# Side-chain changes in a minibinder against a DUF4911 protein

The binder covers a mostly helical surface of a bacterial DUF4911 domain-containing protein, where aromatic and aliphatic side chains lie among serines and glutamates.

Target sequence: MRQTGKYLLSIDRKEICYLQWIIESYDGMASMRTINPINGEIEISIAPCCREDILSLIKSLQEEGSIHINKEKLY

Starting binder, 84 residues: PSAEAVKVAERLIDLFKYFAGGIMSRRIALMLIKKIEKMVSEENKELVEEAINIILNSEEEAKDEKKREEIYQKVKKIASEIAN

Co-folded model of the target and the binder:
């Protein structure tokens, strides 16, 4: 049985609300909380069955220039 | 005004900001529009549809700064009517 994944990101502060809105639209697959709004530090909790889908979403947003990821760590 | 009406108005402003600003793709915009429409009361349905059409048709015109501001004022006025 896989556990909930934690994806820690540091992004541009002005992108936090945009990303929050997108993650909310995938309700049941992932949730997001802001760790440090000044530094743009956020955590996305990913349901065990949805890891690839959410990571692919984040990559697509990065590729289209919608978010700028400065640091990242996936547990 | 209801909490849902206020939220809808805020989301329309956000939708314009990110879509007309070039950050949000049309694919993401259409997905988020479906979420907005689920929150819309019957009395505000026509206003929301009007705002969405303005936003979705703004892509080319919004590249010009003066045109973008004019479109923003139209969207803002509709959002104000929804939240009032």
């Amino acid at each position: 049985m896989r556990q909930t994944g934690k994806y820690l990101l540091s992004i541009d502060r002005k992108e936090i609300c945009y990303l929050q809105w997108i993650i909310e639209s995938y309700d049941g697959m992932a949730s997001m909380r802001t760790i440090n709004p000044i530094n743009g530090e956020i955590e996305i909790s990913i349901a065990p069955c949805c890891r690839e889908d959410i990571l692919s979403l984040i990559k697509s947003l990065q590729e289209e220039g919608s978010i700028h990821i400065n640091k990242e760590k996936l547990y | 005004p209801s909490a849902e009406a206020v939220k809808v108005a805020e989301r329309l402003i956000d939708l314009f900001k990110y879509f007309a600003g070039g950050i949000m793709s049309r694919r993401i915009a259409l997905m988020l529009i479906k979420k907005i429409e689920k929150m819309v009361s019957e009395e505000n349905k026509e206003l929301v549809e009007e705002a969405i059409n303005i936003i979705l048709n703004s892509e080319e015109e919004a590249k010009d700064e003066k045109k973008r501001e004019e479109i923003y004022q139209k969207v803002k006025k509709i959002a104000s009517e929804i939240a009032n």

All structures and outcomes here come from computation, and none from measurement. Each variant is compared with the parent, the best design so far.

## Ser25His

What does a larger side chain do in the binder's loop? Ser25His is predicted to bind more weakly. Serine only grazes target Glu64, whereas histidine rests against it. The ring may fit poorly despite the added contact, and serine stays.

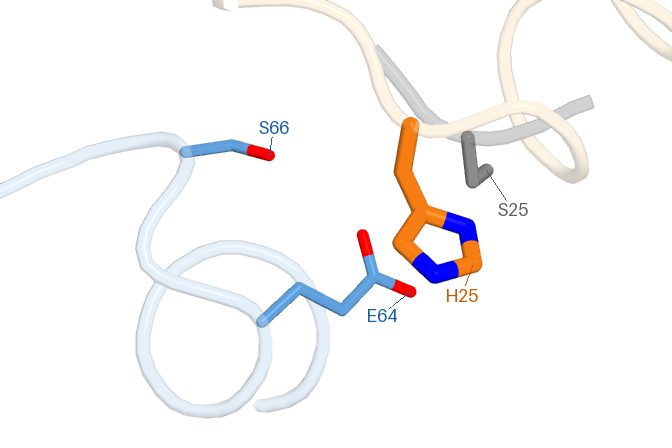
Ser25His near target Glu64 and Ser66, with the old side chain gray, the new one orange and target residues blue. Each close-up shows one of several predicted models, with close polar atoms joined by dashes; the text follows the consensus of the predictions, so the two can differ.

## Leu15Asn and Arg27Lys

How does the binder fare with one change in each of its first two helices? With Leu15Asn and Arg27Lys, predicted affinity decreases. Position 15 loses its packing against target Trp21, and binder Arg11 loses its salt bridge to target Glu24, although helix 2 gains some packing. Position 27 remains peripheral, so losing the hydrophobic leucine is the likelier cause. Neither change is kept.

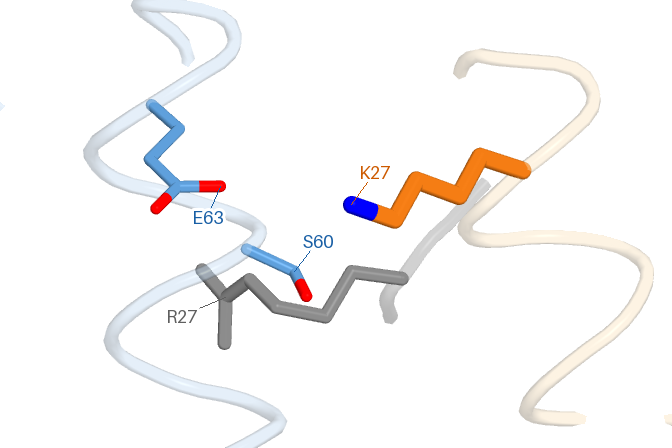
Arg27Lys near target Ser60 and Glu63, with the old binder laid onto the new pose.

## Lys35Gln and Ile36Phe

What follows from changing two neighbors in helix 2? Lys35Gln with Ile36Phe is predicted to bind more tightly and becomes the parent. Gln35 keeps lysine's contact with target Ser25 and adds target Tyr26, while Phe36 gives up isoleucine's contact with target Trp21. Binder Arg11 gains hydrogen bonds to the target's Trp21 backbone and Ser25, and binder Asp14 also bonds to Trp21. The pair may seat helix 1 better, but neither change can be credited alone.

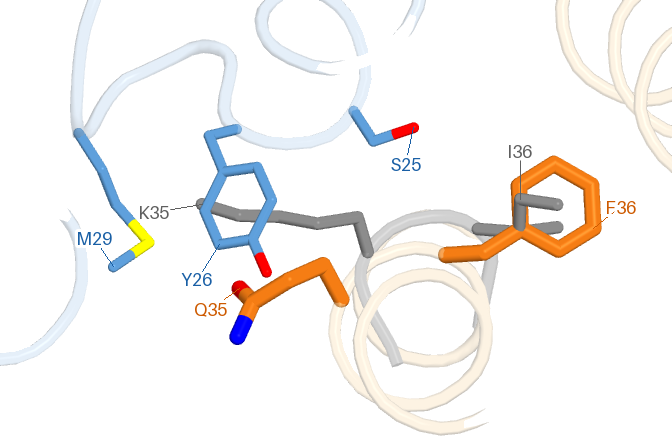
Lys35Gln and Ile36Phe near target Ser25, Tyr26 and Met29, with the old binder laid onto the new pose.

## Lys7Arg

Does the kind of positive side chain matter here in helix 1? Lys7Arg leaves predicted affinity about the same. Lysine has no lasting target contact, and arginine only brushes target Glu24, probably too lightly to matter. The parent stands.

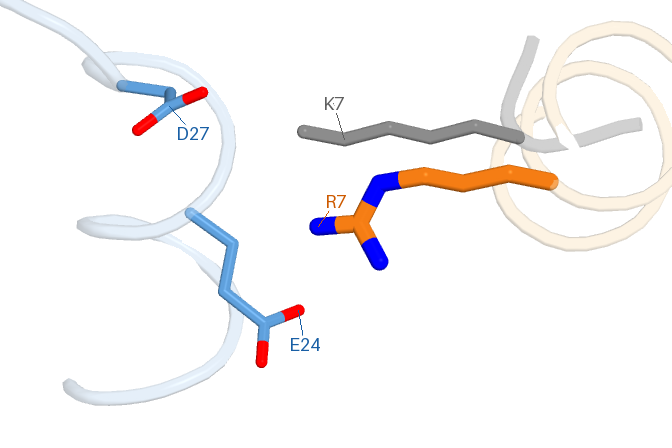
Lys7Arg near target Glu24 and Asp27.

## Arg27Gly

What happens when this helix 2 side chain is removed? Predicted binding is essentially unchanged with Arg27Gly. Only glancing contacts with target Ser60, Glu63 and Glu64 disappear, and they seem to contribute little. Glycine is not carried forward.

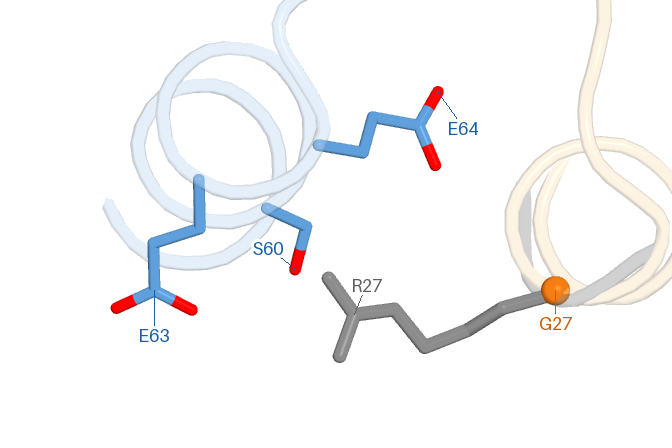
Arg27Gly beside target Ser60, Glu63 and Glu64.

## Arg27Glu

And if its charge is reversed? Arg27Glu is predicted to bind about as tightly as the parent. Glutamate forms a hydrogen bond with target Ser60 but lies near the negative target Glu64, so attraction and repulsion may cancel. Arginine remains.

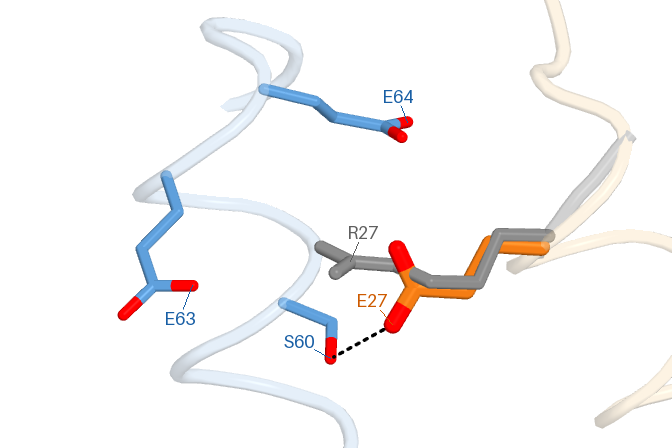
Arg27Glu beside target Ser60, Glu63 and Glu64.

## Tyr18His and Leu32Met

How do a smaller ring in helix 1 and a more flexible side chain in helix 2 fare? Predicted binding is far weaker with Tyr18His and Leu32Met. In the parent, binder Tyr18 lies against target Tyr18 and Trp21, and Leu32 against target Trp21, Ile22 and Tyr26. Disturbing this packing is a plausible cause, but the variant cannot be placed reliably, so its contacts are unknown. Both changes are dropped.

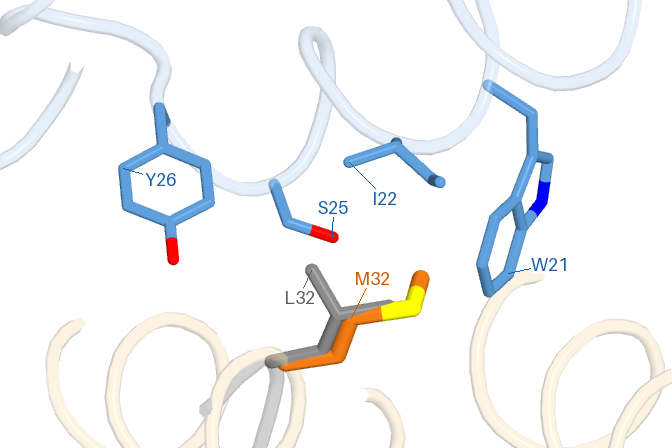
Leu32Met near target Trp21, Ile22, Ser25 and Tyr26, with the variant laid onto the parent's pose.

## Asp14Asn and Tyr18Lys

What if helix 1 becomes more positive? Asp14Asn with Tyr18Lys is predicted to bind more weakly, so the parent stays. Asn14 still touches target Trp21 but lacks aspartate's hydrogen bond. Lys18 still meets target Tyr18 and Trp21, though a flexible chain may match those rings less well than tyrosine does. Either change could be responsible.

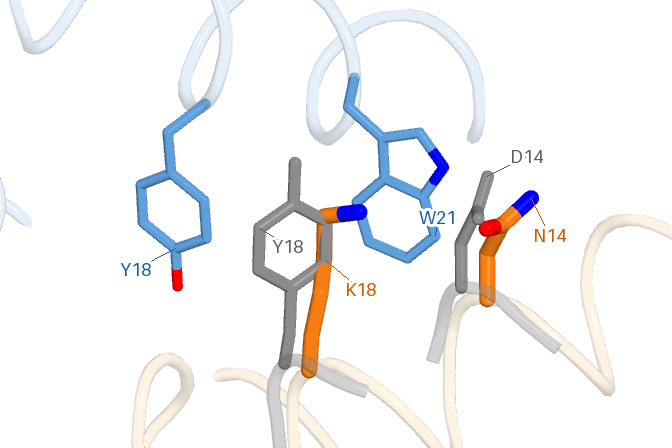
Asp14Asn and Tyr18Lys beside target Tyr18 and Trp21.

## Lys7Phe

Does an aromatic ring at binder position 7 make a difference? Predicted affinity holds about level with Lys7Phe. Neither side chain engages the target steadily, which suggests that this position lies outside the working interface. Lysine is retained.

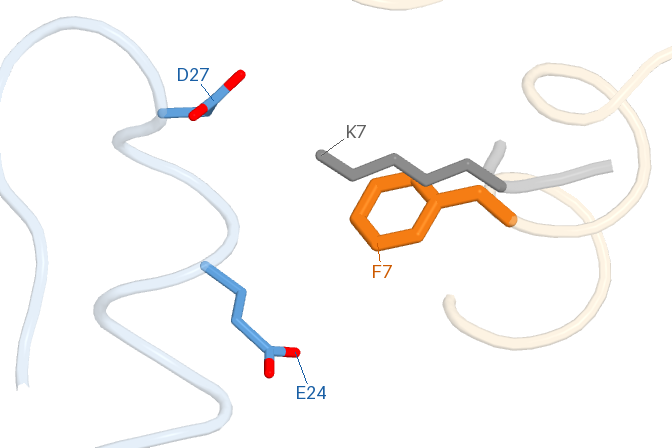
Lys7Phe near target Glu24 and Asp27.

## Met24Arg and Arg27Gln

What comes of adding a charge to the loop and removing one from helix 2? With Met24Arg and Arg27Gln, predicted affinity decreases sharply, and neither is kept. No dependable bound arrangement emerges. The parent's Met24 nestles against target Tyr18 and Trp21, whereas position 27 has already tolerated glycine and glutamate. Replacing the hydrophobic methionine is therefore the likelier problem.

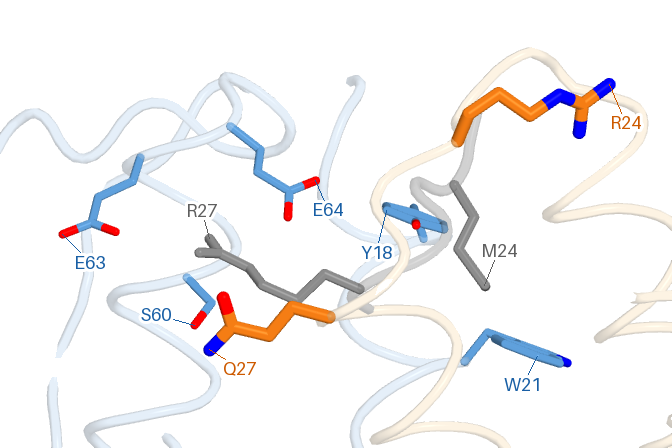
Met24Arg and Arg27Gln with target Tyr18, Trp21, Ser60, Glu63 and Glu64, the variant laid onto the parent's pose.

## Arg11His

How does histidine compare with arginine in helix 1? Predicted binding is weaker with Arg11His. Arginine makes a salt bridge with target Glu24 and hydrogen bonds to the target's Ser25 and Trp21 backbone, while packing against these residues. Histidine retains only the Trp21 packing, presumably because it is shorter and mostly uncharged. Arginine stays.

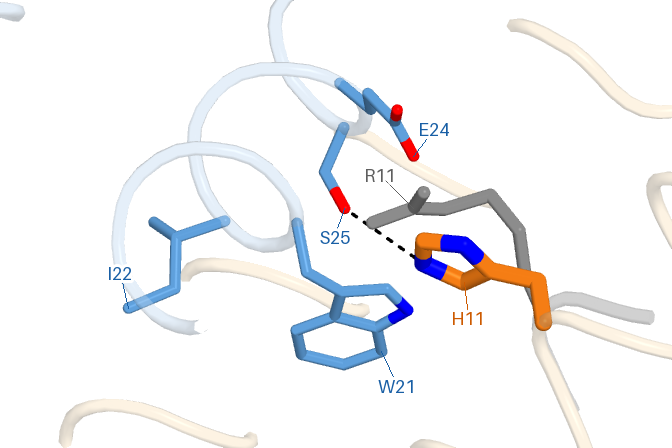
Arg11His beside target Trp21, Ile22, Glu24 and Ser25.

## Ser25Tyr and Met31Leu

What do a ring in the loop and a branched side chain in helix 2 do together? Ser25Tyr with Met31Leu is predicted to bind far more weakly and is set aside. In this parent, binder Ser25 hydrogen-bonds to target Glu64, and Met31 contacts target Leu57. The variant's placement is too uncertain to assign contacts. Crowding in the loop would agree with Ser25His, but Met31Leu may also contribute.

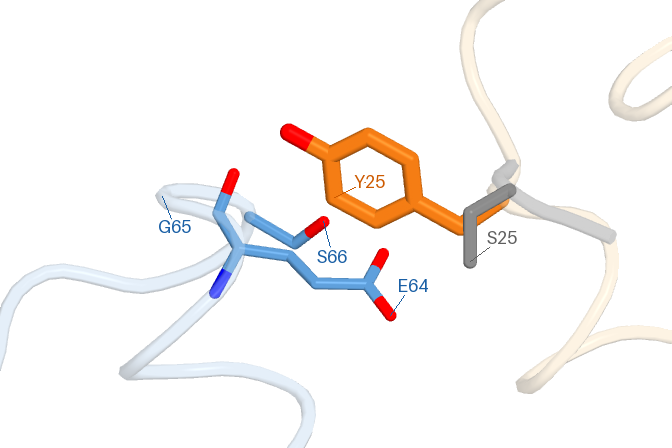
Ser25Tyr near target Glu64, Gly65 and Ser66, with the variant laid onto the parent's pose.

## Asp14Gly and Ile23Arg

What if helix 1 loses an acidic side chain and the loop gains a basic one? Predicted affinity increases with Asp14Gly and Ile23Arg, and both enter the parent. Gly14 loses the hydrogen bond and most of the contact with target Trp21, while Arg23 leans on target Tyr18 as isoleucine does. These contacts do not explain the gain. Aspartate is dispensable here, however, which points tentatively to Tyr18Lys as the earlier pair's weakness.

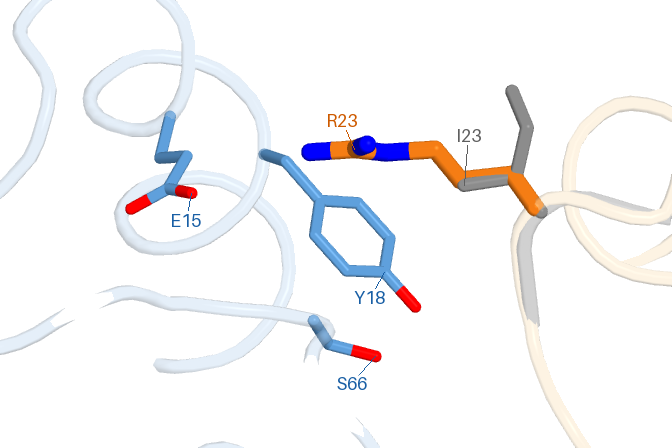
Ile23Arg near target Glu15, Tyr18 and Ser66.

## Leu32Asn

How does a polar side chain fare at a packed position in helix 2? Leu32Asn is predicted to bind more tightly and becomes the parent. Leucine sits against target Trp21, Ile22 and Tyr26. Asparagine keeps the Trp21 contact and hydrogen-bonds to the target's Ile22 backbone and Ser25. Taking an amide out of water has a cost, which these partners probably repay. Elsewhere, binder Arg23 gains a hydrogen bond to the backbone of target Ser66, while binder Ile28 loses its packing against target Ser60.

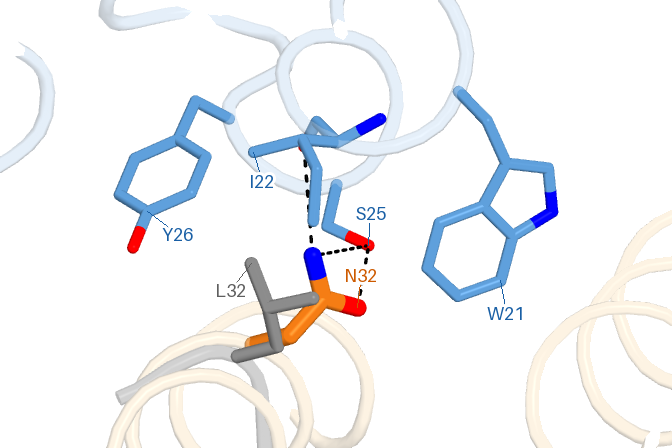
Leu32Asn among target Trp21, Ile22, Ser25 and Tyr26.

## Glu10Asp and Asn32Leu

What happens when leucine returns alongside a shorter acid in helix 1? Predicted binding is weaker with Glu10Asp and Asn32Leu, so neither is kept. Position 10 has no stable target contact in either form. Leu32 recovers its packing but forfeits asparagine's hydrogen bonds. Since the preceding variant isolates the opposite change, the reversal probably explains the loss.

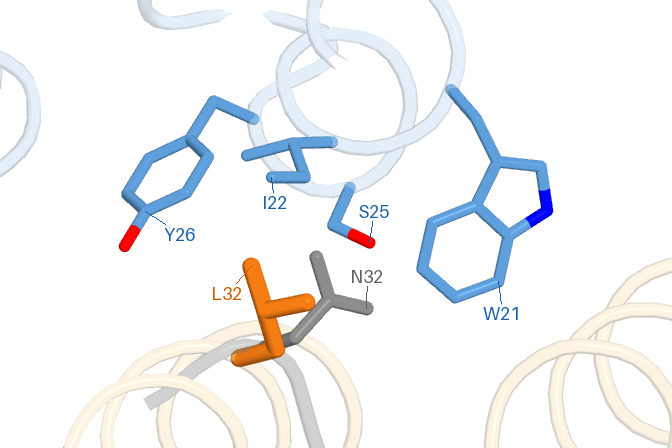
Asn32Leu among target Trp21, Ile22, Ser25 and Tyr26.

## Arg27Asn and Ile28Leu

What is the effect of shortening one helix 2 side chain and moving its neighbor's branch? With Arg27Asn and Ile28Leu, predicted affinity decreases greatly, and the parent stands. Arg27 hydrogen-bonds to target Ser60 in this parent, whereas Asn27 makes no lasting contact. Binder Arg23 also loses its bond to the backbone of target Ser66. Leu28 meets target Leu61 and Glu64 as isoleucine does, yet its shape may shift the nearby loop. Alternatively, Arg27 may matter more than in the earlier parent.

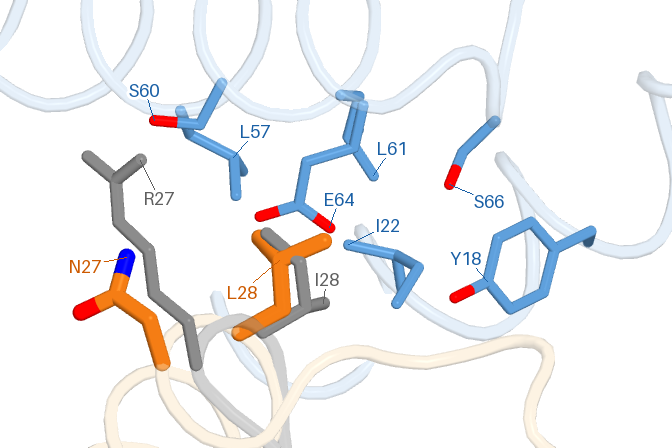
Arg27Asn and Ile28Leu with target residues including Ser60, Leu61, Glu64 and Ser66.

## What the target asks of a binder

The best design carries Asp14Gly, Ile23Arg, Leu32Asn, Lys35Gln and Ile36Phe. It is predicted to bind far more tightly than the start, and its interface is modelled with confidence.

Final sequence: PSAEAVKVAERLIGLFKYFAGGRMSRRIALMNIKQFEKMVSEENKELVEEAINIILNSEEEAKDEKKREEIYQKVKKIASEIAN

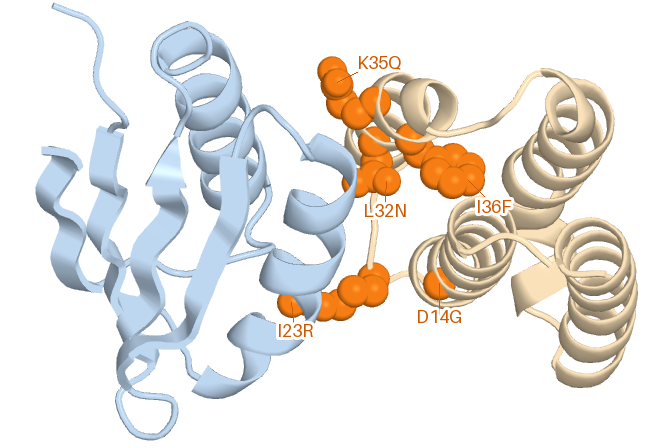
The whole final complex, with the target pale blue, the binder pale orange and side chains that differ from the start as orange spheres.

The predictions favor hydrophobic and aromatic cover for target Trp21 and Tyr18. Binder Leu15 lies against the tryptophan, and binder Tyr18 and Met24 touch both rings. Every variant that makes one of these more polar has weaker predicted binding, although each includes a second change.

Beside this patch, the predictions favor well-matched polar groups. The clearest cases are a long, positive Arg11 that reaches target Glu24 and Ser25, and a short amide, Asn32, that bonds to the target's Ile22 backbone and Ser25. Binder Arg23 and Gln35 also contact the target, though their support comes only from paired changes. Binder Ile28 and Met31 supply hydrophobic packing against target Leu61 and Leu57, respectively.

The predictions argue against bulky rings in place of binder Ser25, whose small hydroxyl side chain bonds to target Glu64, and against assuming that similar-looking replacements at packed positions are harmless. Binder position 7 tolerates both changes tried, while the freedom at position 27 is established only in a parent where arginine lacks its bond to target Ser60.